Side-chain recognition between an antibody Fv and a RelE/ParE family toxin

The starting design was an antibody Fv with no reliably predicted way of sitting on its target, a type II toxin-antitoxin system RelE/ParE family toxin from Fangia hongkongensis. All structures and binding outcomes described here were computed, not measured.

Target sequence: MIKTFKHKGLKQLWEHGVSRGVQQKHVEKLLSILTALDNISNEQEILTLFYRLRPHQLHGKRNSWALDVNGNWRLTFELIDGDVYIVDYRDYH

Starting design: VH: EVKLVESGGGLVQPGGSLRLSCATSGFTFDDYIMAWVRQPPGKALEWLAFISDNDYRTTTDYSASVKGRFTISRDNSQSILYLQMNTLRAEDSATYYCARLPTEDDDDEYWGQGTLVTVSA VL: QVLMTQTPLSLPVSLGDQASISCRSSQSLLGERLWLFLEWYLQKPGQSPKLLIYKVSDRASGVPDRFSGSGSGTDFTLKISRVEAEDLGVYYCFQIVAGSLTFGGGTKLEIK

Folding the sequences together gives this model.
């Protein structure tokens, strides 16, 4: 289950359906990814569920994952005991 | 040109072992998630194992049918994918394919030609 | 455990006909937001499978526009608007649900 967010606009989108804190063109894809993250149990499911998003662990950060969502935009999170923490969404130029 | 070529198939007795190889060329091997898929004669495709494109740490996943018996691995320096198959059973008889999974930037999926494994007394 | 049921098992056609192949999952594929995870493959005789459709409806590179995919929830369809000889073979749907990766049983598209 998703427990915490770093990105406030994404948190508002997920918890309240309020999209003004994210780009409108990204809303549907972000909601799809968040729905899947809320349902995963382990890191192996990250590979199979998101394989087209080039899932990878962040070097030097235990349990941290990144997904390539759109262009240079990445969604990052930590997976700890089946729960998802510190969900963030940023442009990585 | 992207190429994937499987090898190492053949006839083996039940309880035996084989190691399959998938030699790759024409792309940056390290950047892609790789997989093994099999197809028993006249039957549907079955995904067996995935291995990540992680620069630092390799993450793997297996189907329940082969977990504990099969091991996927990769040699990024030689651009070769492997499948170590132990404790083979008659139901493991199939054509085995390696596959390169697509990404958002490269949406083409490539499969090798397959290598036949026959497990028979 | 998610089961993928394809119908029909065999679909005889004449060249130029429209063909429709159905794929049904035993569980919802995490709703419409996760429809990214349904794909269609074609395996021609003596060849390895090739990806046709991903994300339910997106055509892979080089796939003609006579192929279209649709569906949501548990029901998914591949349509071929005008069957050509190069389209003959076995079609598989493929799904990813958390913890499960499943091909359908296949649909053989063949000439009457």
């Amino acid at each position: 289950m998703i427990k915490t967010f770093k990105h406030k606009g994404l948190k508002q989108l997920w918890e309240h359906g309020v999209s003004r804190g994210v780009q409108q063109k990204h809303v549907e894809k972000l909601l799809s990814i968040l729905t899947a993250l809320d349902n995963i149990s382990n890191e192996q499911e990250i590979l199979t569920l998101f394989y087209r998003l080039r899932p990878h662990q962040l070097h030097g950060k235990r349990n941290s994952w990144a997904l390539d969502v759109n262009g240079n935009w990445r969604l990052t999170f930590e997976l700890i005991d089946g729960d998802v923490y510190i969900v963030d969404y940023r442009d990585y130029h | 040109e992207v190429k994937l070529v499987e090898s190492g198939g053949g006839l083996v007795q039940p309880g035996g072992s084989l190691r399959l190889s998938c030699a790759t060329s024409g792309f940056t091997f390290d950047d892609y998630i790789m997989a093994w898929v099999r197809q028993p004669p006249g039957k549907a495709l079955e995904w067996l194992a995935f291995i990540s494109d992680n620069d630092y740490r390799t993450t793997t996943d297996y189907s329940a049918s082969v977990k504990g018996r099969f091991t996927i691995s990769r040699d990024n320096s030689q651009s070769i994918l492997y499948l170590q198959m132990n404790t083979l059973r008659a139901e493991d008889s199939a054509t085995y394919y390696c596959a390169r999974l697509p990404t958002e930037d490269d949406d083409d999926e490539y499969w090798g030609q397959g290598t036949l494994v026959t497990v028979s007394a | 455990q998610v089961l993928m049921t394809q119908t029909p098992l065999s679909l005889p056609v004449s060249l130029g006909d429209q063909a429709s192949i159905s794929c049904r999952s035993s569980q919802s594929l995490l709703g419409e937001r996760l429809w990214l995870f349904l794909e269609w493959y074609l395996q021609k005789p003596g060849q390895s499978p090739k990806l046709l459709i991903y994300k339910v409806s997106d055509r892979a590179s080089g796939v003609p526009d006579r192929f279209s995919g649709s569906g949501s929830g548990t029901d998914f369809t591949l349509k071929i608007s005008r069957v050509e000889a190069e389209d003959l073979g076995v079609y598989y749907c493929f799904q990813i649900v958390a913890g499960s990766l499943t091909f359908g049983g296949g649909t053989k598209l063949e000439i009457k």

Numbering runs sequentially along each chain. Binder residues are marked VH or VL, and unmarked residues belong to the target. Each step edited the parent sequence, meaning the best design up to that point.

The first step was VH D53P in CDR-H2, where the uncertain pose left the aspartate without assignable contacts. The edit was predicted to enhance affinity greatly, and it entered the parent sequence. The Fv now had a defined pose, with the proline against R54 in a target loop. Proline restricts the backbone and may have held CDR-H2 in a suitable shape, although removing the charge could also have helped.

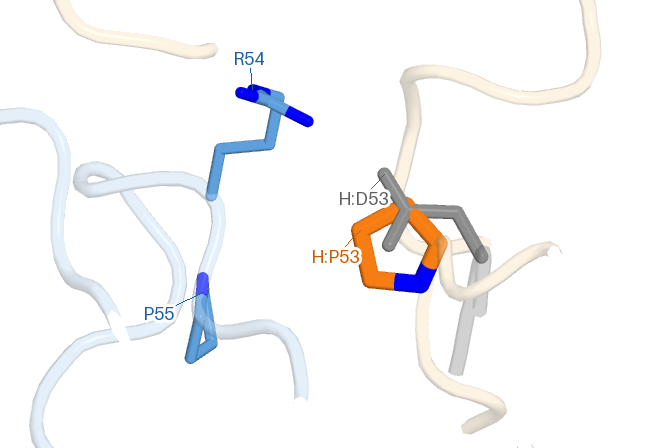
VH D53P is shown with target R54 and P55, with the old side chain gray, the new one orange and target residues blue, as in all close-ups. Only one of the repeated predictions is pictured each time, with dashes for its possible hydrogen bonds; only those that persist from model to model count as bonds in the text.

VH Y56L replaced a CDR-H2 tyrosine that rested on H59. In the model, this binder underperformed the parent sequence. Leucine kept no consistent hold on the target, suggesting that the reach and flat face of the aromatic ring suited the histidine.

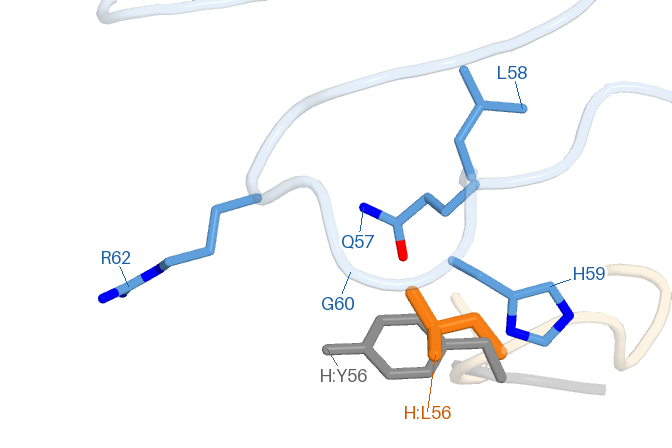
VH Y56L is shown with target Q57, L58, H59, G60 and R62.

VH D107P changed a CDR-H3 aspartate that only grazed R52. The predicted strength of binding persisted, and the parent sequence was retained. Proline grazed R52 too, so the position apparently contributed little at this stage.

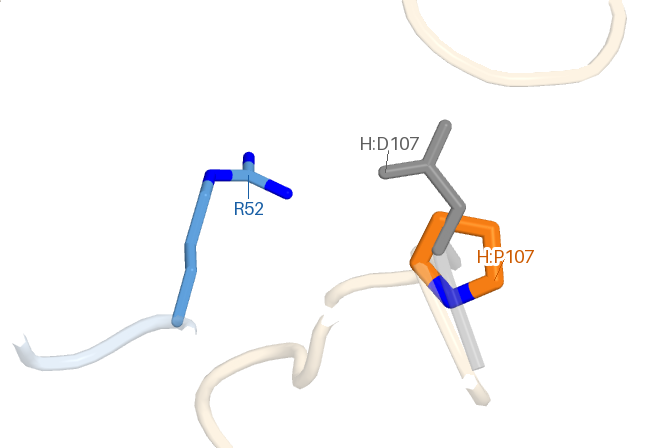
VH D107P is shown with target R52.

VL I96N altered a CDR-L3 isoleucine lying against T48 and Y51. With this edit, the modelled complex was weaker. Asparagine stayed against Y51 and hydrogen-bonded to the T48 backbone, while VH T60 lost its backbone hydrogen bond to Q44. The new polar bond probably did not repay the loss of nonpolar packing.

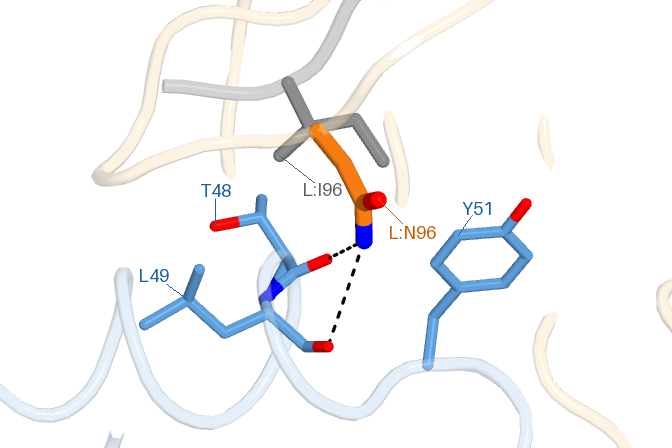
VL I96N is shown with target T48, L49 and Y51.

VL Y54F removed the hydroxyl from a framework tyrosine that leaned on R52. It had essentially no predicted effect and was not kept. Phenylalanine met the arginine as well, implying that the ring supplied the contact and the hydroxyl was dispensable.

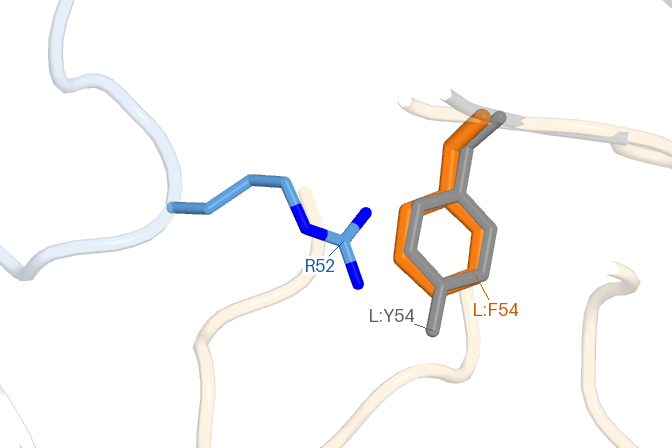
VL Y54F is shown with target R52.

The next step paired VH I51L with VH T59Y in CDR-H2. The isoleucine had brushed L47, while the threonine hydrogen-bonded to E43 and touched E43, Q44 and W65. Binding was predicted to deteriorate. Leucine had no lasting target contact, and tyrosine kept the E43 bond and W65 contact but exchanged Q44 for L47. VH I33 also lost P55. The larger ring may have disturbed the fit, but neither edit was tested alone.

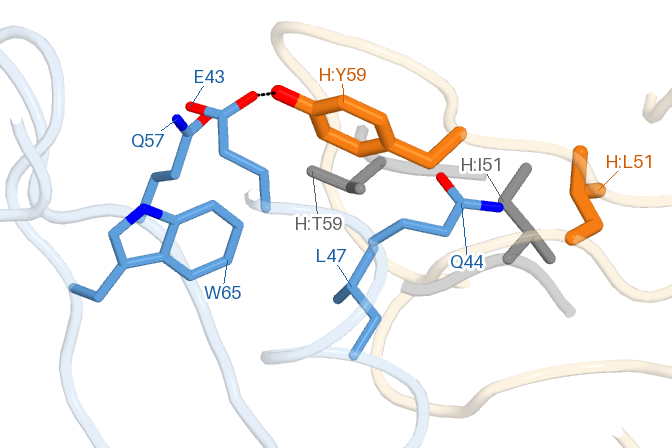
VH T59Y and VH I51L are shown with target E43, Q44, L47, Q57 and W65.

VH N54Q and VH T103Y came together, changing a CDR-H2 asparagine that lay against H56 and Q57 and a CDR-H3 threonine at the fringe of R52. The pair was computed to reduce affinity. Glutamine came away from the target and tyrosine reached R54, while VH E104 lost its salt bridge to K29 and its contact with L53. These losses plausibly outweighed the gain, whichever edit caused them.

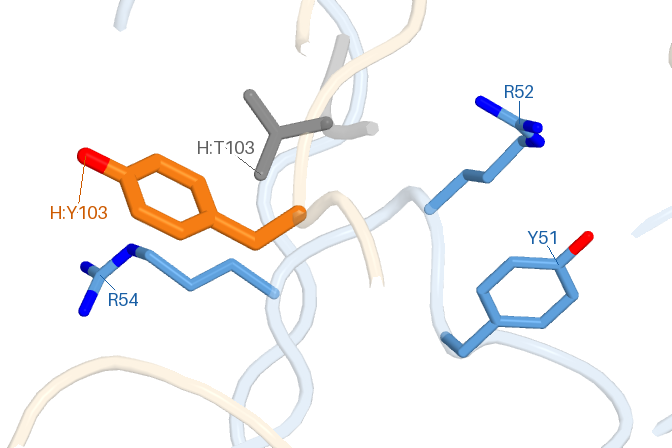
VH T103Y is shown with target Y51, R52 and R54.

VH T103V changed that same peripheral threonine alone. The binder was predicted to perform like the parent sequence, which stayed in place. Valine, close to threonine in shape, made contact with R54. Reaching that arginine from here seemed to offer little in itself.

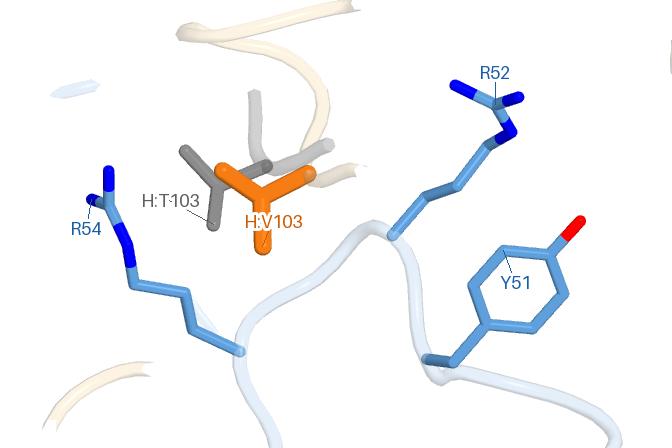
VH T103V is shown with target Y51, R52 and R54.

VL E39Y replaced a CDR-L1 glutamate that hydrogen-bonded to Y51. The computed strength of binding shrank. Tyrosine kept a hydrogen bond to Y51 and added packing, so the contacts did not explain the decline. Losing a negative charge near R52 was one possible cause.

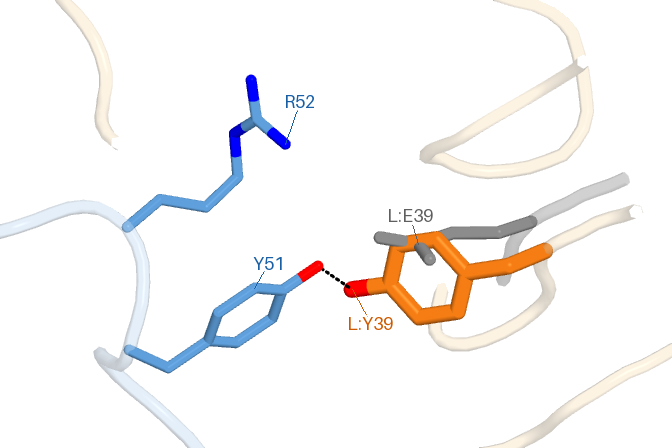
VL E39Y is shown with target Y51 and R52.

VH S52D was combined with VH D105P. The CDR-H2 serine had lightly touched L47 and P55, and the CDR-H3 aspartate had skimmed G71. The complex was predicted to be far weaker, and no dependable pose remained. A charge beside nonpolar residues or a constrained CDR-H3 backbone could each have been responsible.

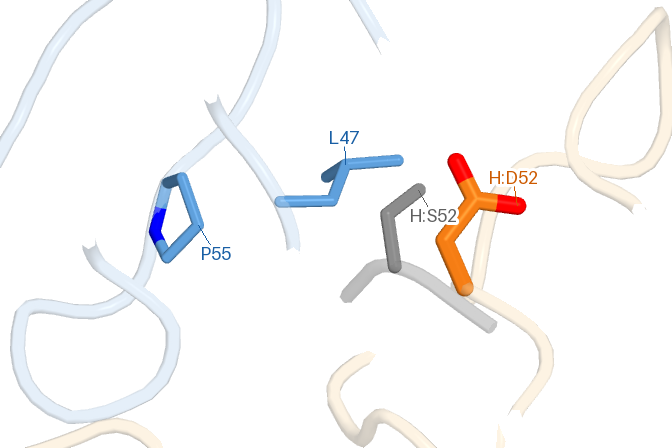
VH S52D is shown with target L47 and P55.

Another step joined VH E104D with VL F37N. The CDR-H3 glutamate formed a salt bridge with K29, shared a backbone-to-backbone hydrogen bond with R52 and touched L53, while the CDR-L1 phenylalanine rested on L49. The prediction was favorable, and both edits joined the parent sequence. Aspartate preserved both polar links while giving up L53, and asparagine hydrogen-bonded to the L49 backbone. A shorter, less flexible acid or the new hydrogen bond may have helped, but their shares could not be separated.

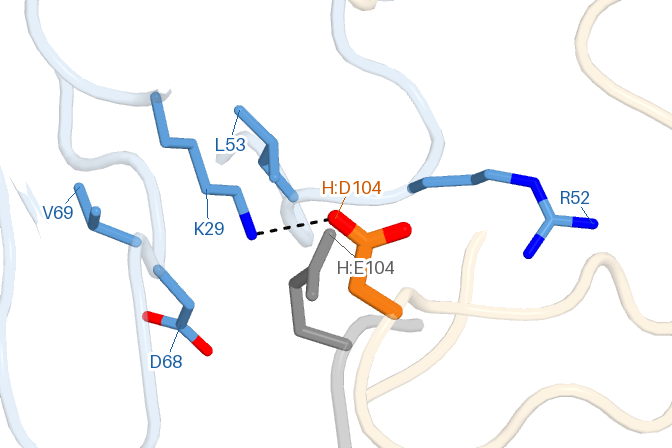
VH E104D is shown with target K29, R52, L53, D68 and V69.

VH F50Y and VH R57G altered two CDR-H2 residues, a phenylalanine against L47 and T48 and an arginine against Q57, near the like-charged R62. Predicted binding worsened. Tyrosine retained only T48, glycine scarcely reached Q57, and VH T59 lost W65. Diminished packing probably outweighed relief from repulsion and new light-chain hydrogen bonds, though the cost could not be assigned to either edit.

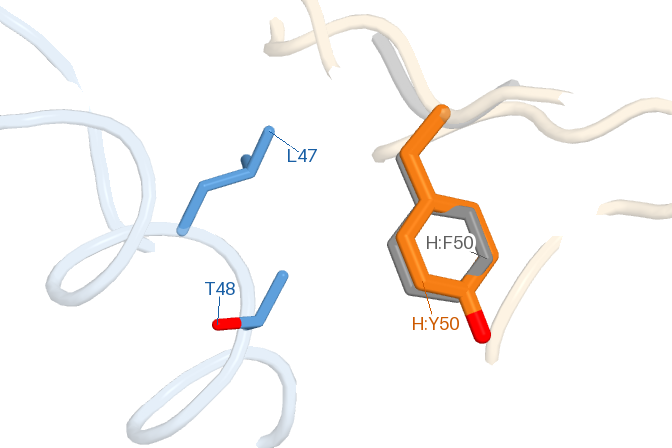
VH F50Y is shown with target L47 and T48.

VL E39Y was then tried in the updated parent sequence, where the glutamate still hydrogen-bonded to Y51. It was again predicted to reduce affinity. Tyrosine once more bonded to Y51 and lay against it. The repeat suggested that the smaller, acidic side chain suited this position better, despite making less contact.

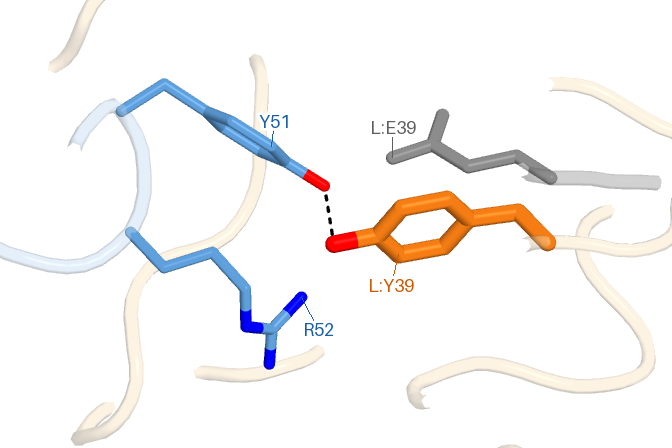
VL E39Y is shown with target Y51 and R52.

VH S52R accompanied VH D104S, replacing the serine at the edge of L47 and P55 and the aspartate linked to K29 and the R52 backbone. The modelled binder fell far below the parent sequence and had no reliable pose. Arginine may have crowded the site, and serine could not form the K29 salt bridge. Either might have accounted for the result.

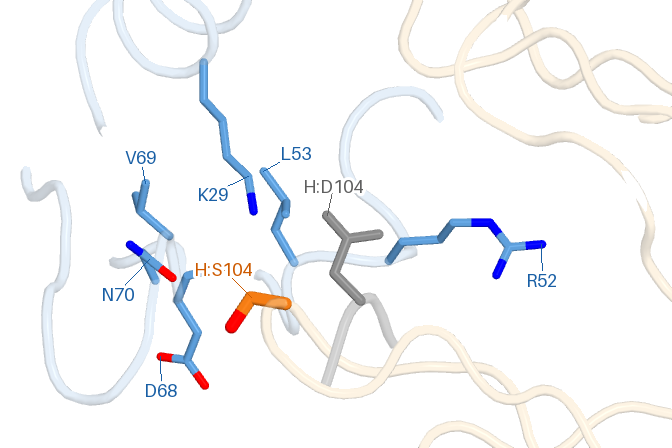
VH D104S is shown with target K29, R52, L53, D68, V69 and N70.

VH I33V shortened a CDR-H1 isoleucine nestled against L47, Y51 and P55. The predicted strength of binding grew, and the edit was carried forward. Valine kept all three contacts, and VH P53 gained P55, although the VH D31 salt bridge to R54 and the VH N54 hydrogen bond to the Q57 backbone disappeared. Removing one carbon may have let the nonpolar surfaces settle more snugly.

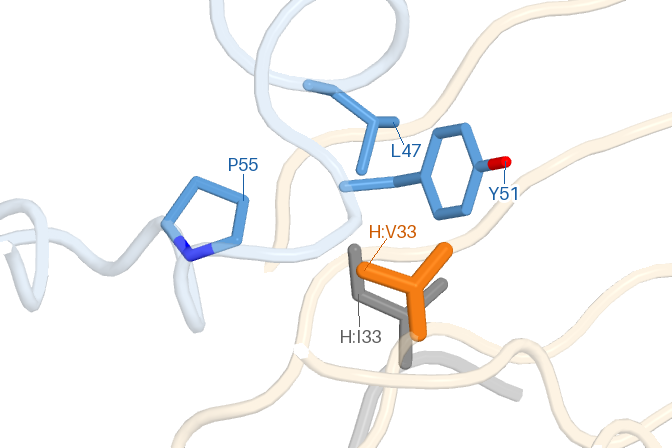
VH I33V is shown with target L47, Y51 and P55.

VH S52V changed only the serine bordering L47 and P55. With it, the computed complex was far weaker. Valine pressed against L47 and W65, while VH P53 lost R54 and met H56. Extra bulk may have displaced CDR-H2, a reading consistent with both earlier paired edits that enlarged this residue.

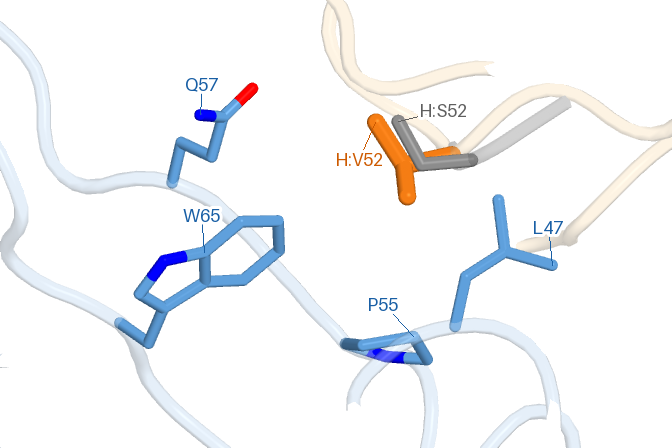
VH S52V is shown with target L47, P55, Q57 and W65.

The best design overall carried VH I33V, VH D53P, VH E104D and VL F37N. It had a confidently modelled interface and was predicted to bind far better than the starting design.

Final design: VH: EVKLVESGGGLVQPGGSLRLSCATSGFTFDDYVMAWVRQPPGKALEWLAFISPNDYRTTTDYSASVKGRFTISRDNSQSILYLQMNTLRAEDSATYYCARLPTDDDDDEYWGQGTLVTVSA VL: QVLMTQTPLSLPVSLGDQASISCRSSQSLLGERLWLNLEWYLQKPGQSPKLLIYKVSDRASGVPDRFSGSGSGTDFTLKISRVEAEDLGVYYCFQIVAGSLTFGGGTKLEIK

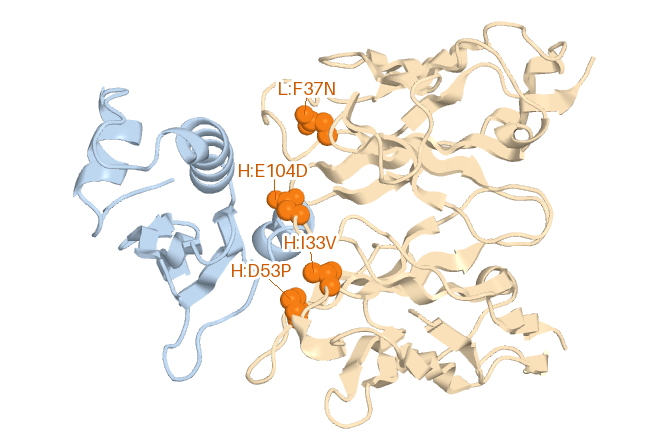
The whole final complex is shown with the target pale blue, the binder pale orange and side chains that differ from the start as orange spheres.

The predictions favored closely fitted nonpolar residues over the target's helix and loop from L47 to P55: proline at VH 53 against R54 and P55, valine at VH 33 against L47, Y51 and P55, and isoleucine at VL 96 against T48 and Y51. Aromatic rings suited VH 56 beside H59 and VL 54 beside R52. VH F50 on L47, VH L101 and VH P102 on Y51, and VL W35 on S32, I33, A36 and F50 extended the packing, though none was varied alone.

Among polar contacts, the predictions favored glutamate at VL 39 for Y51 and, as a pair, aspartate at VH 104 for K29 with asparagine at VL 37. VH T59 hydrogen-bonded to E43 and Q57, and VH D107 formed a salt bridge with R52 in the final model. They argued against enlarging VH S52, placing tyrosine at VL 39, or trading the packing at VH 56 and VL 96 for a shorter or polar side chain. Added contact alone did not ensure better predicted binding.